# Nanobody substitutions against a mycobacterial protein

The target was a pyridoxamine 5'-phosphate oxidase N-terminal domain-containing protein from Mycobacteriales.

Target sequence: MFHIDARAVEFLAAEPALIGQLGYIGRDGGPVVTPVWYRFLDNRLEFVTQLGTAKIAALRQEPRAAVTVASQTEPYGYVQVQGTVQIDPEPDATHAALIEIAARYLGRERAAAYVREHHSAPGEAIVRLSPARVRAMLPA

Starting nanobody, numbered sequentially along the chain: EVKLVESGGGLVQPGGSLRLSCAASGSISNFNAIGWYRQTPGKQRDLVADILPGIGTSYGDSVKGRFTISRDNTKNTVYLQMNSLKPEDTAVYYCYGIDRNREEYWGQGTQVTVSS

Computed backbone of the complex, before any changes:
Amino acid sequence: MFHIDARAVEFLAAEPALIGQLGYIGRDGGPVVTPVWYRFLDNRLEFVTQLGTAKIAALRQEPRAAVTVASQTEPYGYVQVQGTVQIDPEPDATHAALIEIAARYLGRERAAAYVREHHSAPGEAIVRLSPARVRAMLPA
Amino acid sequence: EVKLVESGGGLVQPGGSLRLSCAASGSISNFNAIGWYRQTPGKQRDLVADILPGIGTSYGDSVKGRFTISRDNTKNTVYLQMNSLKPEDTAVYYCYGIDRNREEYWGQGTQVTVSS
């Protein structure tokens, strides 16, 4: 099992939640960076996205990815997680994950409404980033 | 504490256009969500459009292709451009936002009436 420093875990899971910047290899081999809402659960960084997207197609072709999470105000710091992704399209788990992830950014009450209005299973999947390397610069 | 104040509502004929503005008393650049809901009497508020900064924009099914949400960061203002208006669009339109701390903000609403 890959070990992640406790301070890095606390930063990734902290509230208020920060937006993750997902880096992956595009279908043309070029780098792509895109924002995602995420959670950190069971030693993995997870986000939900639509199955028909270029992001999913690219990740199926090349599962190596990274997410950087950085503070937007002082004290500045960041955690970068690099690893490989697994894609889980199971509808009930995806729906539950989407609500939990949205709640980190919108609060629990609004998250349920958001999911009903913007997303619906089927057609979405959990992307689970399993860490292989973690870099952190965190304030004291 | 951020306050949201809507303007631009009014009476308009079917097929017409209106532009709603939502002025914020403080920075909304770090909000997790900012946008518009509407409510007709006896019904719950329905999503019209919102911006999830860094993530994207969304529209309710009944307004896609006719309404456009946008923002002007220099003015701390969010806009809703409403085109091809229909009588079904008659409602009170509310600006809303959710900040980084997941606190909700709602304006007092502006009436839009589409009728001949």

All structures and binding effects were computed, not measured.

1. The model suggested that S58N with R102L left affinity far lower than before, and the starting design remained the reference. Binder S58, in CDR2, had hydrogen-bonded to target H118. R102, in CDR3, had formed a salt bridge with target E15, bonded to the A103 backbone and lain against Y105, L106 and G107. The variant could not be placed reliably, so its contacts were unknown, but leucine could not have kept the salt bridge.

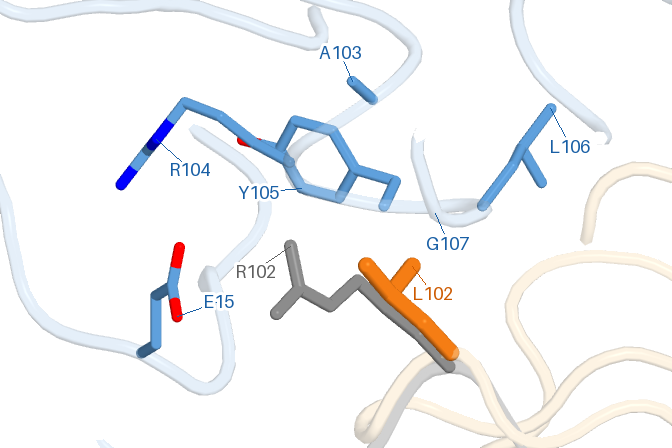
R102L overlaid on the reference pose near target E15 and A103 to G107, with the old side chain gray, the new one orange and target residues blue. Throughout, dashed lines are the polar contacts of just the one model drawn; a bond that most other predictions lack is treated as absent in the text.

2. Under N32Y and D50Y, the predicted interface became much weaker. Binder N32, in CDR1, had packed against target Y105 and hydrogen-bonded to its backbone, while D50, in CDR2, had bonded to target H118. No dependable pose emerged. Two large rings may have crowded sites suited to short polar groups.

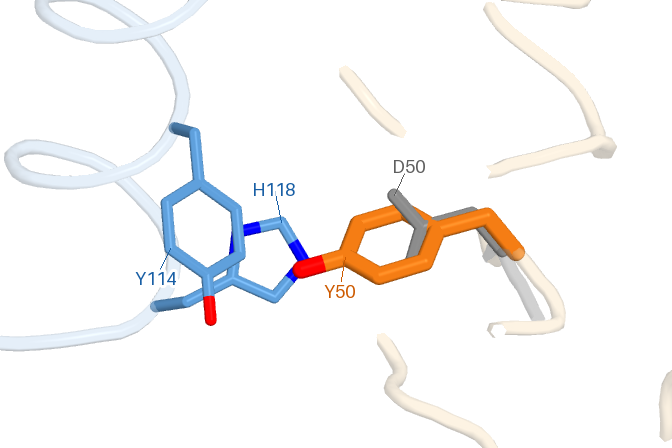
D50Y overlaid on the reference pose beside target Y114 and H118.

3. The S58R, R102K variant was predicted to bind more strongly and became the reference. Binder R58 gave up serine's contacts with target H118, instead lying against Y114 and forming a salt bridge with E117. K102 lost the bond to the target A103 backbone but kept the E15 bridge and the packing on Y105 to G107. The added charge pair was a plausible source of the gain, although neither substitution was tested alone.

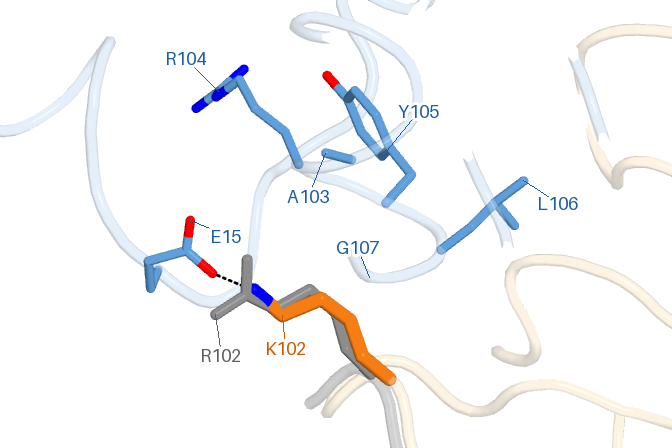
R102K with target E15 and A103 to G107.

4. With N32I and I55L, the modelled binder engaged the target far less readily and had no clear pose. Isoleucine lacked the amide with which binder N32 had bonded to the target Y105 backbone. I55, in CDR2, had rested on target P35, V36 and W37, and leucine kept its hydrophobicity while changing its shape.

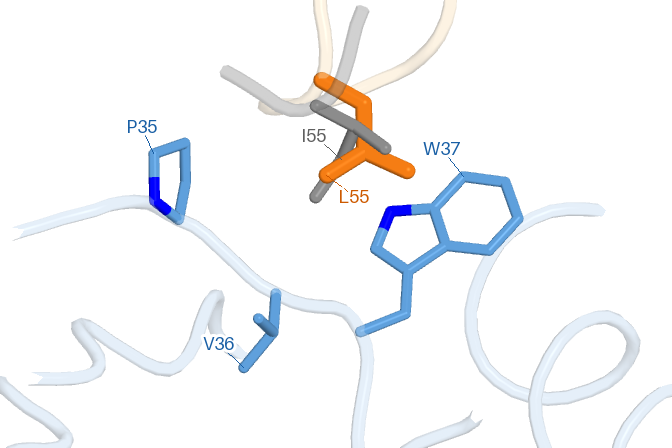
I55L beside target P35, V36 and W37.

5. According to the model, N32F alone left affinity far below that of the reference, with the binder's placement uncertain. Phenylalanine might have stacked on target Y105, but its side chain could not hydrogen-bond to the backbone there. Binder position 32 apparently needed asparagine's polarity, its compactness or both.

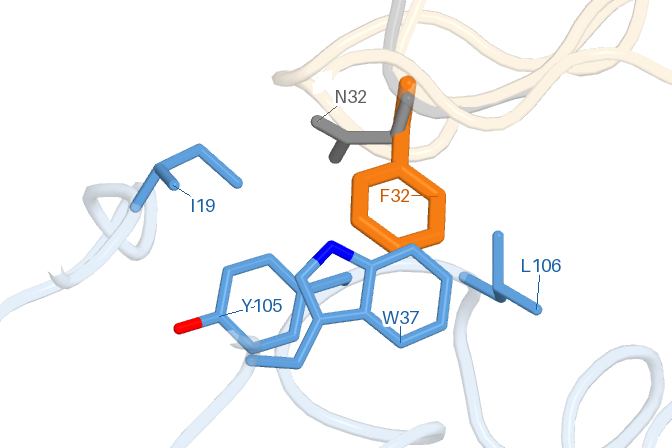
N32F overlaid on the reference pose among target I19, W37, Y105 and L106.

6. Under R58L and I98W, the computed interface weakened greatly, and no pose could be trusted. Leucine removed the charge that had paired binder R58 with target E117. I98, in CDR3, had fitted against the target's helical residues L106 and R110, where tryptophan may have been too bulky.

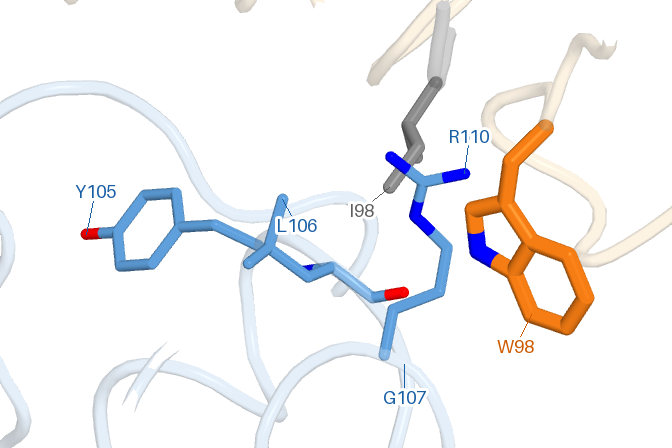
I98W near target Y105, L106, G107 and R110.

7. The G54S, I55R variant was expected to bind far less strongly. Binder G54, in CDR2, had only grazed target P35, while I55 had covered P35 to W37. Without a reliable pose the cause was uncertain, but arginine brought charge to a nonpolar patch, and serine may have restricted the loop.

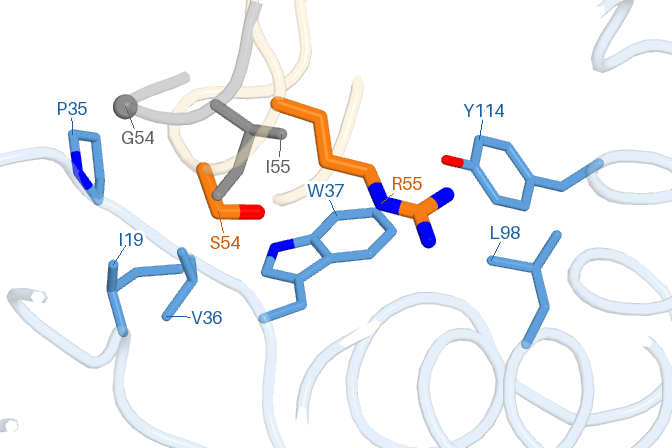
G54S and I55R overlaid on the reference pose near target I19, P35 to W37, L98 and Y114.

8. Given G54L alone, the binder was predicted to engage the target much less readily, and it found no settled position. The glycine's faint contact with target P35 did not explain so large a loss. Glycine permits backbone angles that other residues disfavor, so its value may have lain in shaping CDR2.

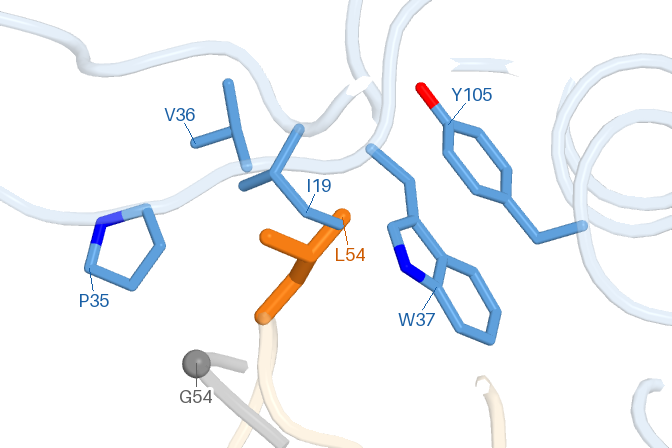
G54L overlaid on the reference pose near target I19, P35 to W37 and Y105.

9. The model put affinity far lower after N32A and D99A and offered no convincing pose. Binder D99, in CDR3, had merely brushed target Y105, whereas N32 had hydrogen-bonded to it. Small size alone did not seem enough at position 32, although D99A could also have contributed.

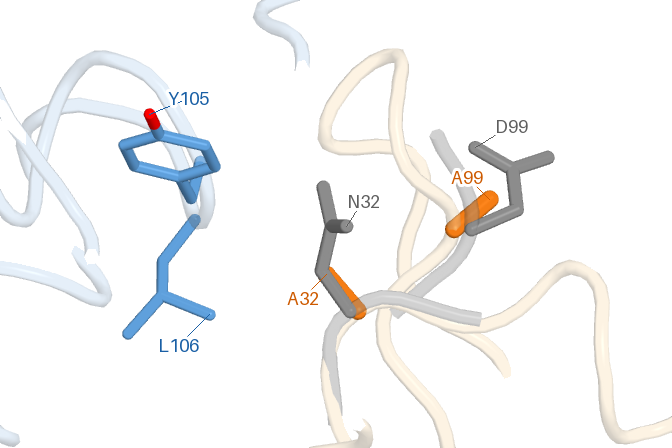
N32A and D99A overlaid on the reference pose beside target Y105 and L106.

10. Under D99W and K102N, the predicted interface became far weaker and its geometry unclear. Asparagine lacked both the charge that had joined binder K102 to target E15 and the length that had spanned Y105 to G107. Tryptophan also added bulk where D99 had scarcely met the target.

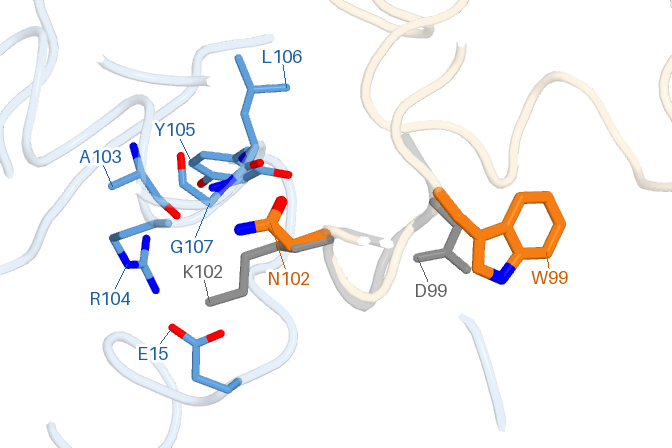
D99W and K102N overlaid on the reference pose near target E15 and A103 to G107.

11. The R58M, I98Q variant was computed to bind much less strongly, again without a credible pose. Methionine preserved much of binder R58's length but could not form a salt bridge with target E117. Glutamine put a polar group where I98 had packed on target L106 and R110. Either change might have been responsible.

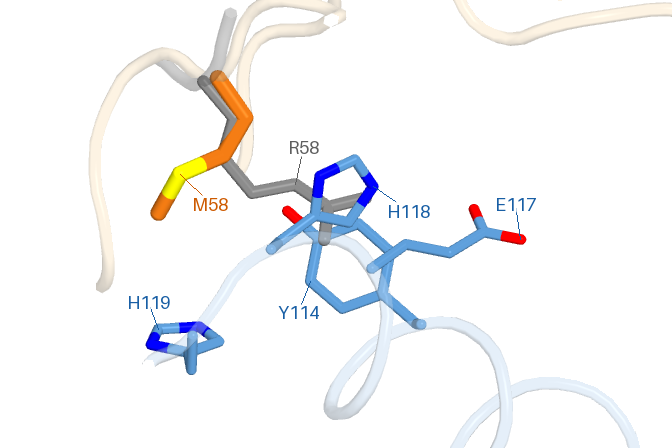
R58M beside target Y114, E117, H118 and H119.

12. With I55L and E103K, the modelled binder engaged the target more readily, and this variant became the reference. Binder L55 traded contacts with target P35 and V36 for Y114 while keeping W37, and the backbone of binder P53 gained a hydrogen bond to W37. Binder position 103, in CDR3, made no lasting contact with either charge. A reseated CDR2 could explain the gain, though an indirect effect of E103K remained possible. Leucine's acceptance here pointed to N32I as the likelier fault in variant 4.

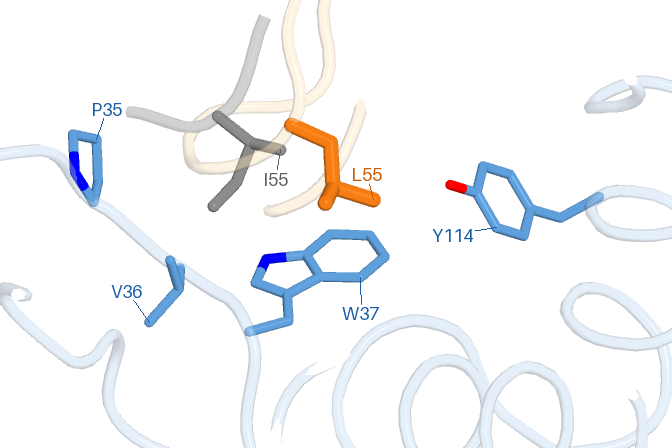
I55L with target P35, V36, W37 and Y114.

13. The model suggested that L52V left affinity far lower than before. At this CDR2 position, valine still touched target W37 and Y114, as leucine had, so the contact partners did not explain the loss. The shorter side chain perhaps filled the space by the two rings less completely.

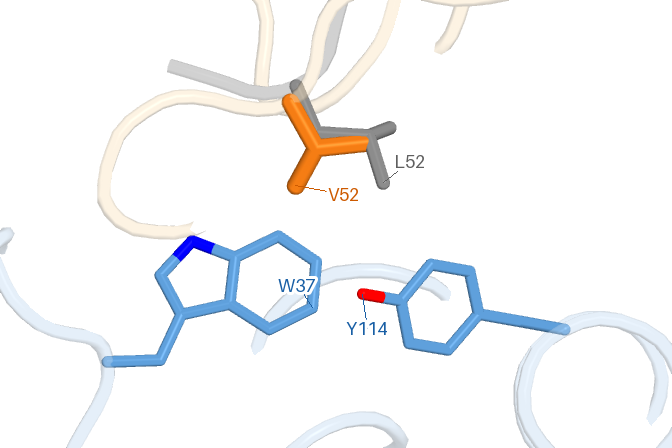
L52V with target W37 and Y114.

14. Under G54L and E104S, the computed interface became much weaker, and no reliable pose remained. Binder G54 had lightly touched target P35 to W37, and its replacement by leucine had already been costly alone. Serine additionally removed the charge with which binder E104, in CDR3, had paired with target R110, at a cost that could not be separated out.

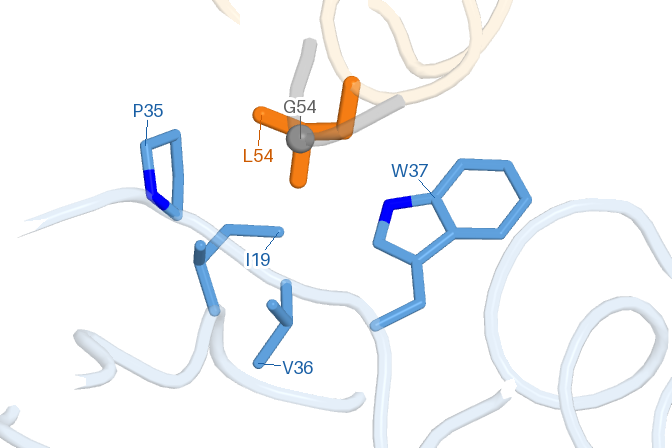
G54L near target I19, P35, V36 and W37.

15. The G54F, R58S variant was predicted to bind less strongly. Binder F54 packed on target I19, P35 and W37, and binder W106 gained contact with target R110. However, S58 kept only arginine's contact with target H118, losing the packing and backbone hydrogen bond at Y114. The bond from binder P53 to target W37 also disappeared. A ring could thus be accommodated at position 54, but the new packing apparently did not repay the losses.

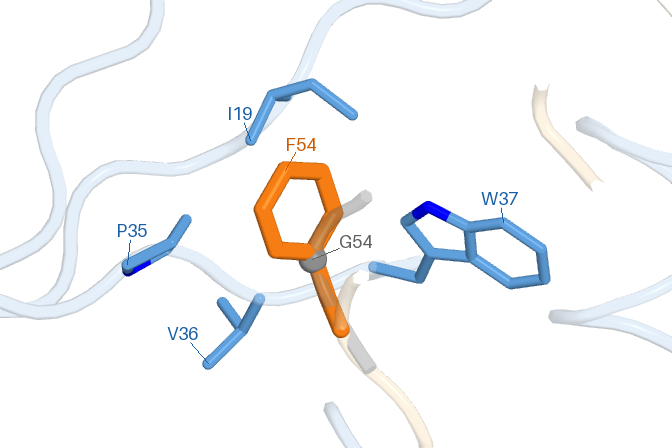
G54F with target I19, P35, V36 and W37.

16. Carrying P53A, the binder was expected to engage the target more readily, and it became the reference. A53, in CDR2, retained the backbone hydrogen bond to target W37, while binder R58 lost its packing on target H118. These contacts did not account for the gain. Removing proline's ring may have let the loop settle more comfortably.

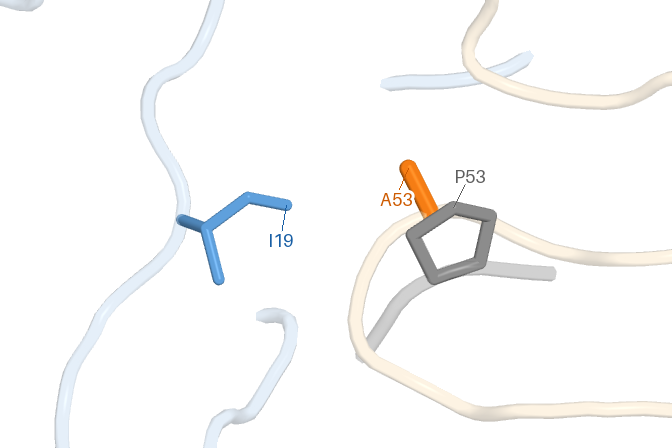
P53A near target I19.

17. The model placed affinity lower after L55P and I98N. Binder P55 still touched target W37, although proline would have constrained the loop. N98 kept contact with target L106 and hydrogen-bonded to its backbone but lost R110, and binder K102 no longer packed on target Y105. The new bond seemingly did not offset these changes.

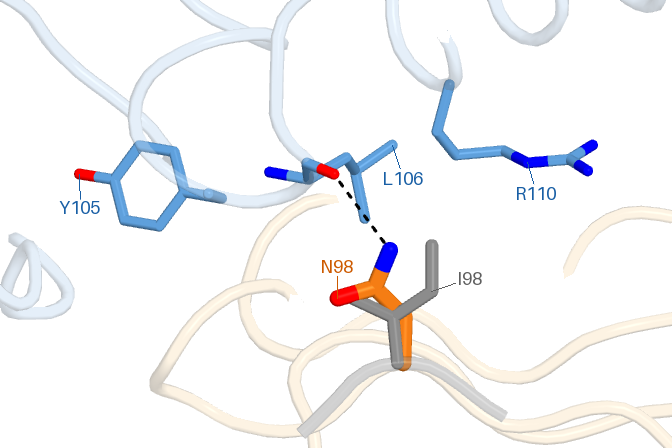
I98N with target Y105, L106 and R110.

Variant 16 was the best overall, combining P53A, I55L, S58R, R102K and E103K. Its interface was modelled with confidence, and its predicted binding was far stronger than that of the starting design.

Final sequence: EVKLVESGGGLVQPGGSLRLSCAASGSISNFNAIGWYRQTPGKQRDLVADILAGLGTRYGDSVKGRFTISRDNTKNTVYLQMNSLKPEDTAVYYCYGIDRNKKEYWGQGTQVTVSS

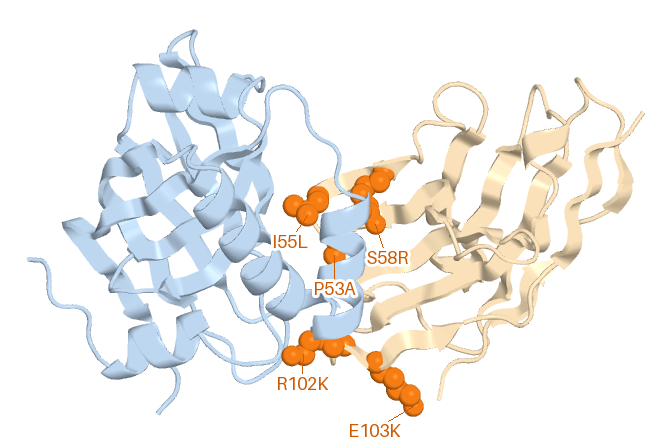
The final complex, with the target pale blue, the binder pale orange and side chains that differ from the start as orange spheres.

The predictions favored hydrophobic packing supported by complementary charges. Target W37 and Y114 were best met by leucine at binder position 52, with another leucine at 55 against W37. Glycine at 54 and alanine at 53, whose backbone bonded to W37, completed that loop. Target Y105 favored the small amide of N32, and target L106 and R110 the aliphatic I98. Long cationic side chains at binder positions 58 and 102 paired with target E117 and E15 while packing on nearby residues. Binder E104 paired with R110, and the framework residues Y37 and L47 lay against E117, with Y37 hydrogen-bonding to both E117 and R110.

The clearest changes to avoid, each unfavorable alone in the predictions, were phenylalanine at 32, valine at 52 and leucine at 54. Variants with a neutral replacement at 58 or 102, or with any replacement of I98, also fared worse, though always alongside a second substitution.